Mutating a nanobody against ribosomal protein uS8

The target is small ribosomal subunit protein uS8 from Candidatus Woesebacteria, possibly a single domain of it.

Target sequence: MSYSNYHIGDTLIRIKNACLAGYDEVKVTNTKSVRSVLDVLKREGFVESVSGVKNEIEVKLKRKKGSLGINDIILVSTPGRRIYIANSDVKSRHGIATLILSTPKGMKSGREAIKLGLGGELIAEVT

Starting nanobody, numbered sequentially along the chain: DVQLQESGGGLVQAGGSLRLSCAASGSDLSSIVSGWWRQAPGKEREFVARIGSESDIGLADSVKGRFTISIDSAENTLALQMNRLKPEDTAVYYCFALDDQVYWGQGTQVTVSS

Backbone model:
């Protein structure tokens, strides 16, 4: 398939497809932005481990109740359309899905953003 | 345009066997990842099996040793051989294919009586 300039989006789609197909691991591009998103997924309990060699990161997906823990990932922001939400909107969505936000203090989950009083660019929703 | 059609479901007594088939058109199953999910009434859907190649087969822990997944390249069909069936295997079984996007079949009912 073609080369993609949106490495975060490509990574999230690969993770979504791997979860759907019952894979325990998935390989994704090794960039700073991708690693920051994976760190959020790890802190929120969707990823067990992240290990990388050269240009690739191997992501081990965490099981939940005998299945892989991610049911769906919805990409919200794209390079052509950036969607920003305030801290109050993060609060109102809390508990329905895990949010991934790009904030002034780095990539954060919705839970982390609430604790810090932050809004940001809504990257994705994970359920 | 990918289309998937399941068949082979039915009623079987516990300990029995069934073979599900998923006929595909619009995509070559031997070149993509495909598999099965199931959903029992009132429960979350559950991964059952996938096949990407003969060396890339995954099975849910609950079905390992009892279910086998395979592709018939000549007929472009995905098969799920289900042995030693248990009442807990009762569900609607859906085949899926990961091509340019995810495609799903309509589902086939499997009922295992005790």
């Amino acid at each position: 398939m073609s080369y993609s300039n949106y490495h975060i989006g490509d990574t999230l789609i690969r993770i979504k497809n791997a979860c759907l197909a019952g894979y325990d691991e998935v390989k994704v591009t090794n960039t700073k932005s991708v690693r920051s998103v994976l760190d959020v997924l790890k802190r929120e309990g969707f990823v067990e481990s992240v290990s990388g060699v050269k240009n690739e990161i191997e992501v081990k997906l965490k099981r939940k109740k005998g299945s892989l823990g991610i049911n769906d990932i919805i990409l919200v922001s794209t390079p052509g359309r950036r969607i920003y939400i305030a801290n109050s909107d993060v609060k109102s969505r809390h508990g329905i899905a895990t949010l991934i936000l790009s904030t002034p203090k780095g990539m954060k989950s919705g839970r982390e953003a609430i604790k810090l009083g932050l809004g940001g660019e809504l990257i994705a929703e994970v359920t | 345009d990918v289309q998937l059609q399941e068949s082979g479901g039915g009623l079987v007594q516990a300990g029995g066997s069934l073979r599900l088939s998923c006929a595909a058109s619009g995509s070559d199953l031997s070149s993509i990842v495909s598999g099965w999910w199931r959903q029992a009434p009132g429960k979350e859907r559950e991964f059952v099996a996938r096949i990407g190649s003969e060396s890339d087969i995954g099975l849910a822990d609950s079905v390992k040793g009892r279910f086998t997944i395979s592709i018939d390249s000549a007929e472009n069909t995905l098969a799920l051989q289900m042995n030693r069936l248990k009442p807990e295997d009762t569900a609607v079984y859906y085949c899926f294919a990961l091509d340019d996007q995810v495609y799903w079949g309509q589902g086939t009912q499997v009922t295992v009586s005790s």

All structures and outcomes here are model predictions, and experiments might show something different.

1. F96M is predicted to weaken binding. In the binder's CDR3, Phe96 packs against target helix residues Leu20 and Ala21, which Met96 only grazes. The pose shifts: binder Trp37 gains target Leu68, but binder Leu98 and Trp104 leave Leu20, and binder Arg50 loses its hydrogen bond to the Ala21 backbone. A flexible chain may support this arrangement less well than a ring. The starting design remains the incumbent.

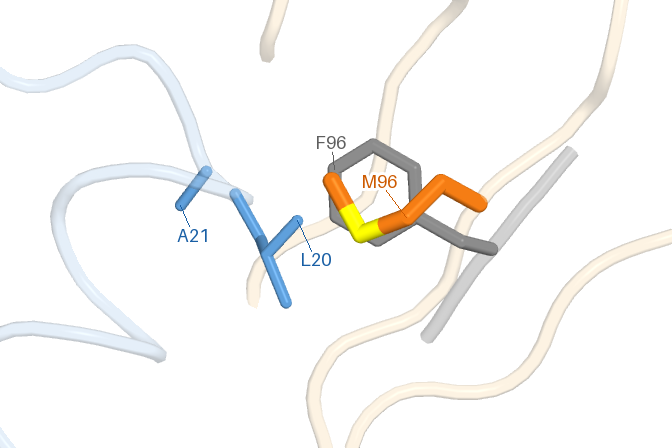
F96M beside target Leu20 and Ala21, with the old side chain in gray, the new one in orange and target residues in blue. Each close-up shows one of several predicted models, with close polar atoms joined by dashes; the text counts only contacts that most of the models share.

2. R50M ranks far worse. Arg50, in CDR2, hydrogen-bonds to the backbone of target Ala21 and Gly22 and lies against Ala21 and Tyr23. The mutant has no reliable pose. Methionine is also long but cannot donate side-chain hydrogen bonds, which suggests that arginine's polar tip matters where the target helix ends.

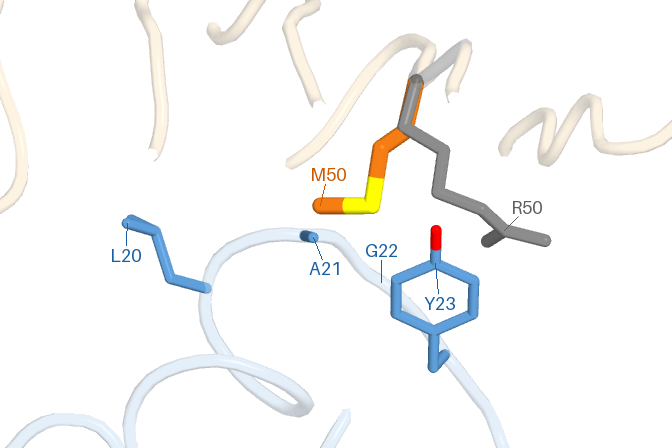
R50M overlaid on the earlier design's pose, with target Leu20, Ala21, Gly22 and Tyr23.

3. Together, R50E, D56N, L98D and V102P are predicted to be very harmful, and no placement of the binder can be trusted. Glutamate cannot replace Arg50 as a donor to the target backbone, while aspartate puts a charge where Leu98 meets target Asn17 and Leu20. The mutant also alters Asp56, which hydrogen-bonds to target Tyr23, and Val102, which touches Leu20. The blame cannot be divided among them.

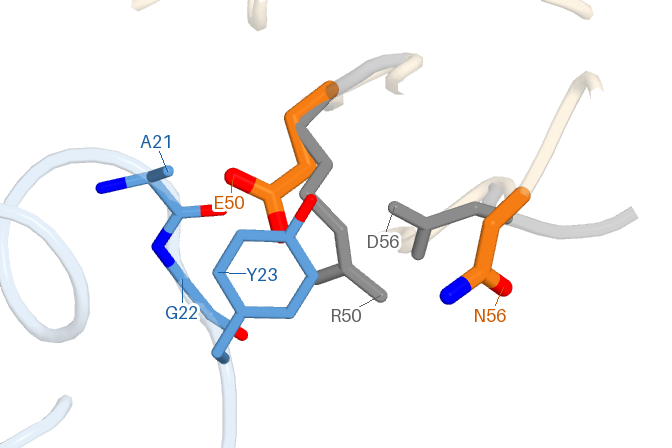
R50E and D56N superimposed on the earlier design's pose, near target Ala21, Gly22 and Tyr23.

4. V102G is predicted to strengthen binding. Val102 in CDR3 rests on target Leu20, whereas glycine only brushes Asn17 and Leu20. The gains come in the binder's framework: Trp37 now packs against target loop residues Ser67 and Leu68, and Phe47 forms a backbone-to-backbone hydrogen bond with target Gly66. Removing the side chain may let the binder settle toward that loop. This mutant becomes the incumbent.

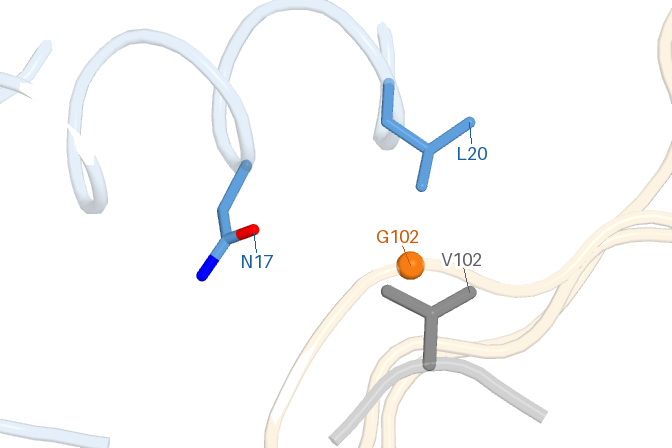
V102G with target Asn17 and Leu20.

5. With F96T, the design ranks far worse than the incumbent. Phe96 covers target Leu20 and Ala21, but Thr96 reaches only Leu20. Threonine is short and partly polar, so it probably fills this hydrophobic spot poorly.

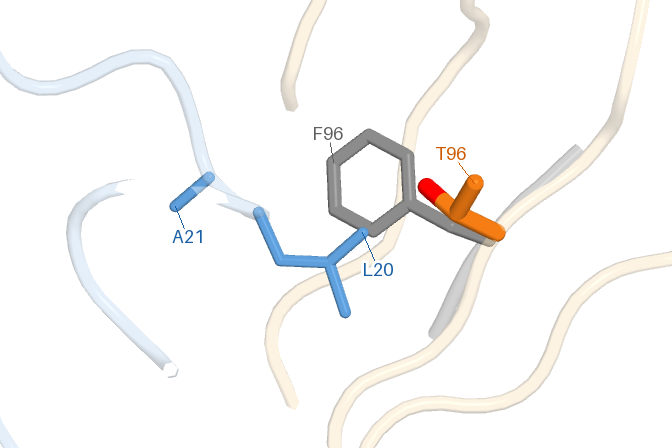
F96T next to target Leu20 and Ala21.

6. The combination S34T, G52A, F96M and L98I is predicted to be helpful. Ile98 keeps the packing that Leu98 has in the incumbent, against target Asn17, Leu20 and Ala21. Met96 holds Leu20 but gives up Ala21, and Ala52 in CDR2 adds a faint touch on target Tyr23. Position 34 in CDR1 has no stable contact before or after. These small differences do not explain the gain, and no single mutation can take credit. F96M ranked worse alone in the starting design, so its effect may depend on its neighbors or be outweighed here. All four mutations join Gly102 in the new incumbent.

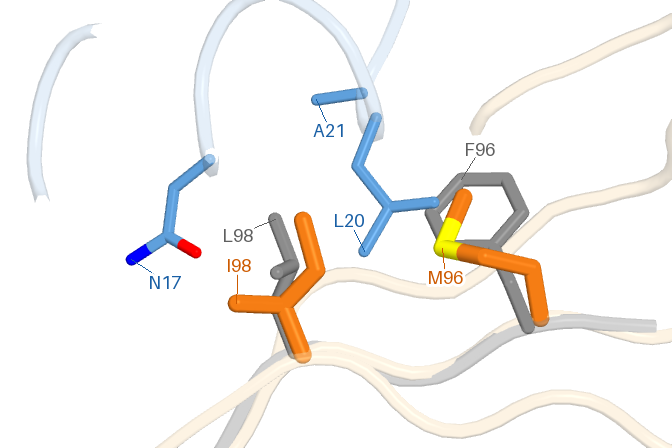
L98I and F96M alongside target Asn17, Leu20 and Ala21.

7. D56E, A97E, I98T and G102D are predicted to weaken binding greatly, leaving no dependable pose. Acidic side chains replace binder Ala97 and Gly102, both at the edge of target Leu20, and Ile98 becomes smaller and more polar. The residue that hydrogen-bonds to target Tyr23 also grows longer. Charge near the exposed leucine is a plausible cause, though untested on its own.

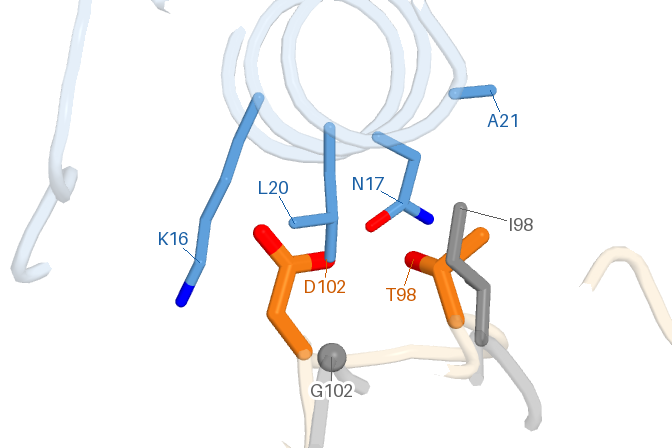
I98T and G102D placed on the earlier design's pose, with target Lys16, Asn17, Leu20 and Ala21.

8. A52L ranks worse. Ala52 lightly touches target Tyr23, yet the larger leucine finds no lasting contact. Binder Asp56 also loses its hydrogen bond and packing with Tyr23, a loss that new packing of binder Phe47 on target Ala21 apparently does not offset. Bulk at position 52 may disturb how CDR2 meets the tyrosine.

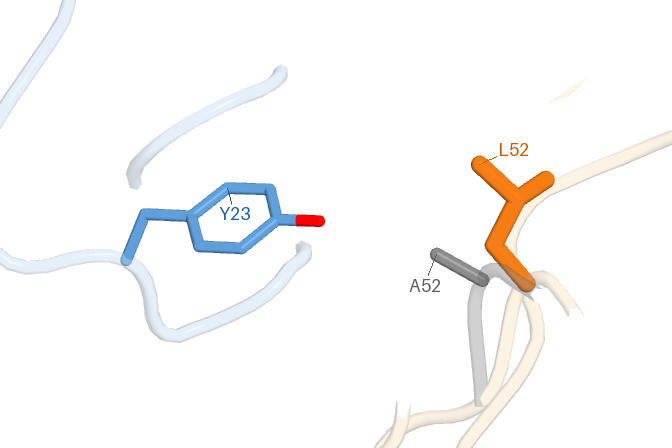
A52L near target Tyr23.

9. The mutant carrying S55T, M96F, I98L and G102V is predicted to bind more weakly. It restores the starting CDR3, while position 55 in CDR2 still has no stable contact. Phe96 and Val102 pack on target Leu20, and Leu98 lacks the Ala21 contact of Ile98. Binder Phe47 gains Ala21 and binder Arg50 bonds to the Gly22 backbone, but the Trp37 packing on target Ser67 and Leu68 and the Phe47 bond to Gly66 disappear. Those loop contacts arrived with V102G, so the returning valine is a likely contributor.

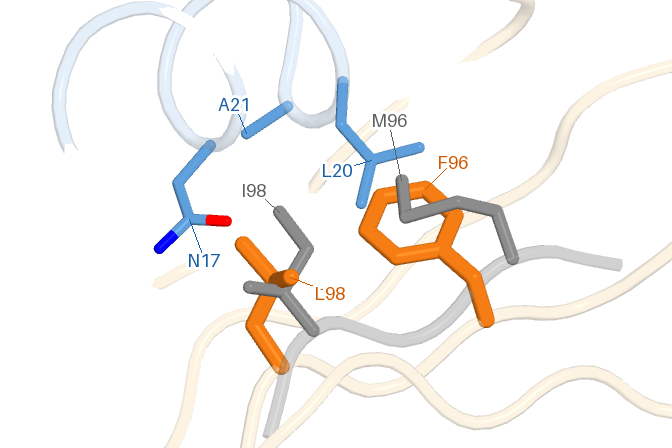
I98L and M96F with target Asn17, Leu20 and Ala21.

10. D56A is predicted to be harmful. Binder Asp56 hydrogen-bonds to target Tyr23 and packs against it, while alanine makes no persistent contact. Binder Arg50 picks up a bond to the target Gly22 backbone, apparently too little to compensate. The tyrosine seems to benefit from a polar partner that can reach it.

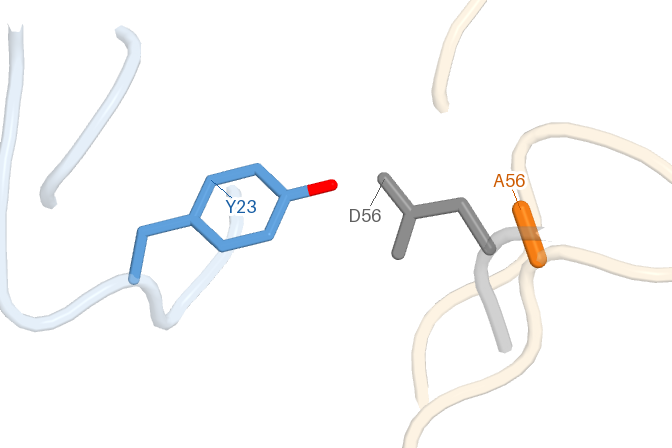
A56 in place of aspartate (D56A), beside target Tyr23.

11. V33T, A52V, I98Y and Y103R together rank far worse, and the pose becomes uncertain. In the incumbent, binder Val33, Ala52 and Tyr103 only skim target Ala21, Tyr23 and Leu20, respectively, while Ile98 packs against the helix. A tyrosine ring may be too bulky at 98, but any of the other mutations could contribute.

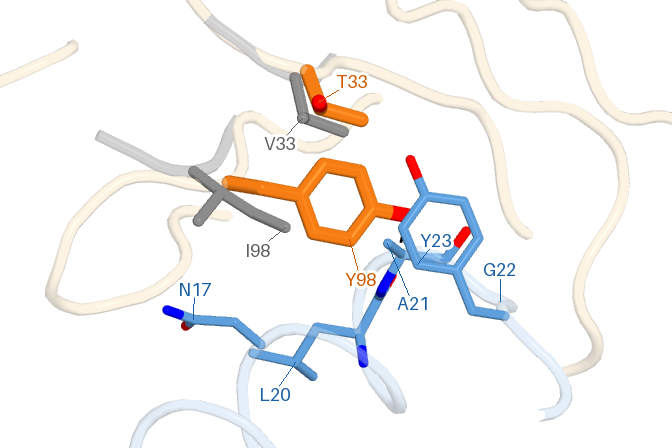
I98Y and V33T with target Asn17, Leu20, Ala21, Gly22 and Tyr23.

12. For R50Y, the prediction is much weaker binding, with no credible pose. Arg50 bonds to the target Ala21 backbone and packs against Ala21 and Tyr23. Tyrosine can donate a hydrogen bond, but its rigid ring probably cannot reproduce arginine's geometry. As with methionine, a large side chain is not enough.

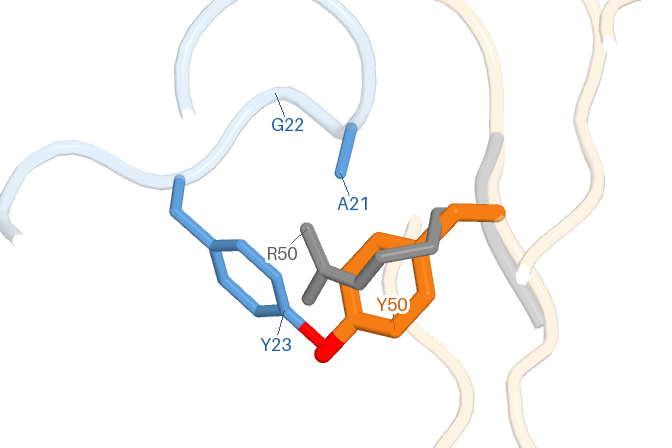
R50Y overlaid on the earlier design's pose, beside target Ala21, Gly22 and Tyr23.

13. The set V33P, A52S, I98A and Y103R is predicted to be strongly harmful, and the binder's position is unresolved. Alanine removes most of the side chain that Ile98 lays against target Asn17, Leu20 and Ala21. Proline may distort CDR1, and the other mutations add polarity or charge at the margins of the interface. Lost packing is a reasonable explanation, though it is not isolated.

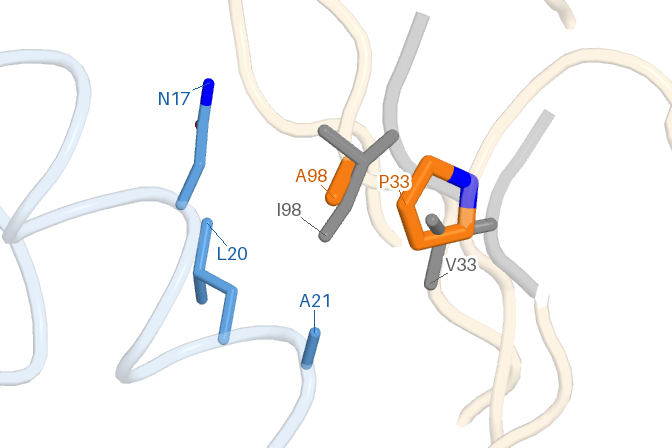
I98A and V33P near target Asn17, Leu20 and Ala21.

14. Combining R50I, A52F, D56Y and M96E ranks far worse and gives no convincing pose. Isoleucine cannot supply the Arg50 bond to the target Ala21 backbone, large rings enter CDR2 near target Tyr23, and glutamate replaces the methionine on target Leu20. Given the single mutants at position 50, losing arginine could be sufficient.

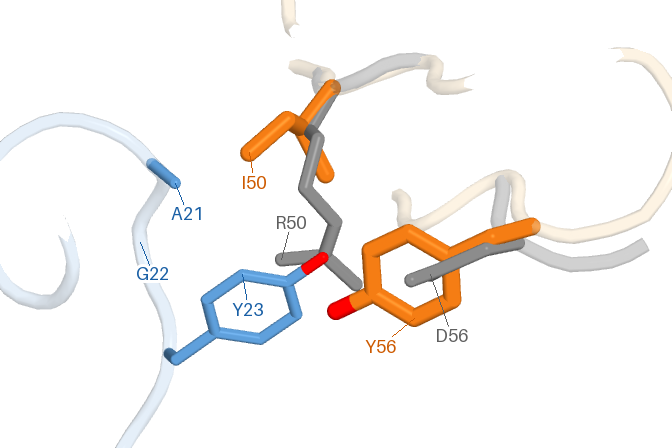
D56Y and R50I superimposed on the earlier design's pose, with target Ala21, Gly22 and Tyr23.

15. G102I is predicted to weaken binding substantially. Isoleucine packs against target Lys16 and Leu20, where glycine has only glancing contact with the helix. Binder Phe47 gains target Ala21, and binder Arg50 bonds to the Gly22 backbone. However, Trp37 comes away from target Ser67 and Leu68, and Phe47 from Gly66. This resembles the pattern with valine, suggesting that a branched side chain at 102 holds the framework off the loop.

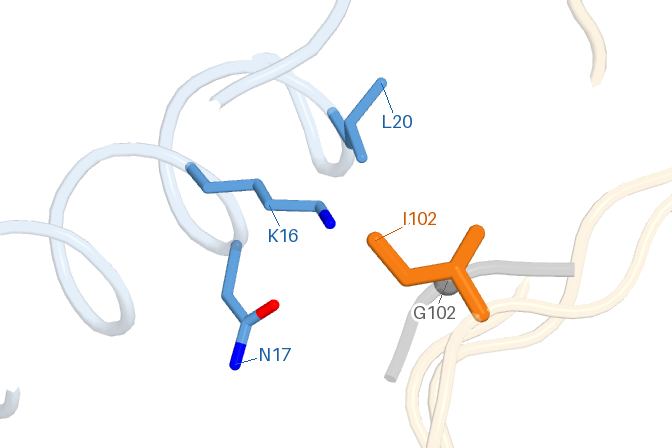
G102I beside target Lys16, Asn17 and Leu20.

16. V33I, R50E, A97Q and G102A yield a mutant that ranks far worse and cannot be placed reliably. Glutamate at 50 reverses the charge and removes the donor to the target Ala21 backbone. The other mutations enlarge binder residues that lightly touch the helix. Arg50's loss is the leading suspect, so this says little about whether alanine is tolerated at 102.

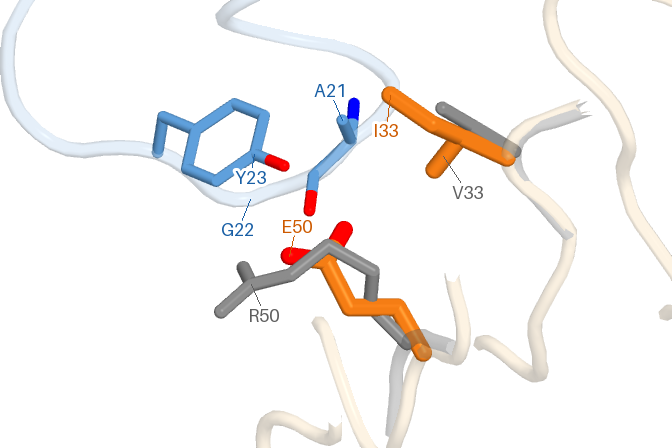
R50E and V33I placed on the earlier design's pose, near target Ala21, Gly22 and Tyr23.

17. Jointly, V33N, A52L, D56N and I98V are predicted to be very harmful, with no well-defined pose. Leu52 already ranked worse alone. Here the Asp56 partner of target Tyr23 also loses its charge, Ile98 is shortened where it meets the helix, and position 33 turns polar beside target Ala21. Their separate effects remain unknown.

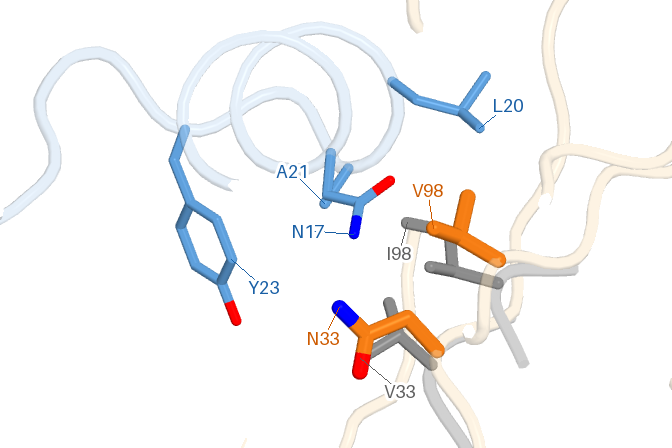
I98V and V33N overlaid on the earlier design's pose, with target Asn17, Leu20, Ala21 and Tyr23.

The best design overall is mutant 6, carrying S34T, G52A, F96M, L98I and V102G. It ranks far better than the start, and its predicted interface is moderately confident.

Final sequence: DVQLQESGGGLVQAGGSLRLSCAASGSDLSSIVTGWWRQAPGKEREFVARIASESDIGLADSVKGRFTISIDSAENTLALQMNRLKPEDTAVYYCMAIDDQGYWGQGTQVTVSS

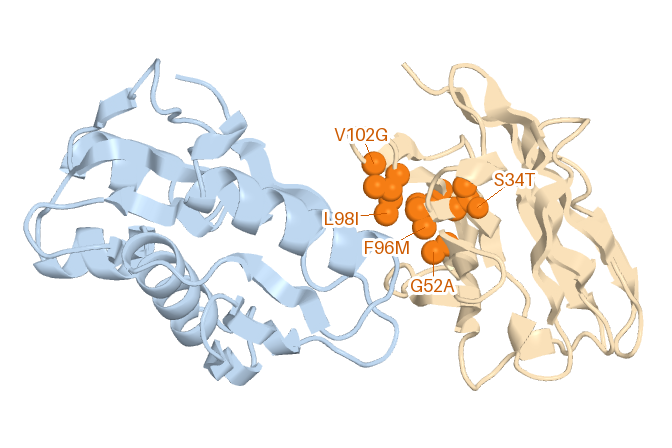
The whole final complex, with the target in pale blue, the binder in pale orange and side chains that differ from the start as orange spheres.

Against this target, the predictions favor hydrophobic cover for Leu20, supplied by binder Trp37, Met96, Ile98 and Trp104, with Trp37 also hydrogen-bonding to its backbone. Position 96 seems to need a sizable nonpolar side chain, with methionine succeeding only alongside other mutations. An aliphatic residue at 98 suits target Asn17, Leu20 and Ala21.

At the end of the helix, they favor binder Arg50 for bonding to the target Ala21 backbone, Asp56 as a partner for target Tyr23, and a small residue at 52. Glycine at 102 appears to let the framework reach the target loop. There, in the final model, binder Phe47 bonds to Gly66, Trp37 packs on Ser67 and Leu68, Trp104 touches Leu68, and Asp61 forms a salt bridge with Lys65.

The predictions argue against replacing Arg50, trimming Asp56 to alanine, or using leucine at 52, threonine at 96, or valine or isoleucine at 102. New charges near target Leu20 also look unfavorable, although that evidence comes only from combined mutations.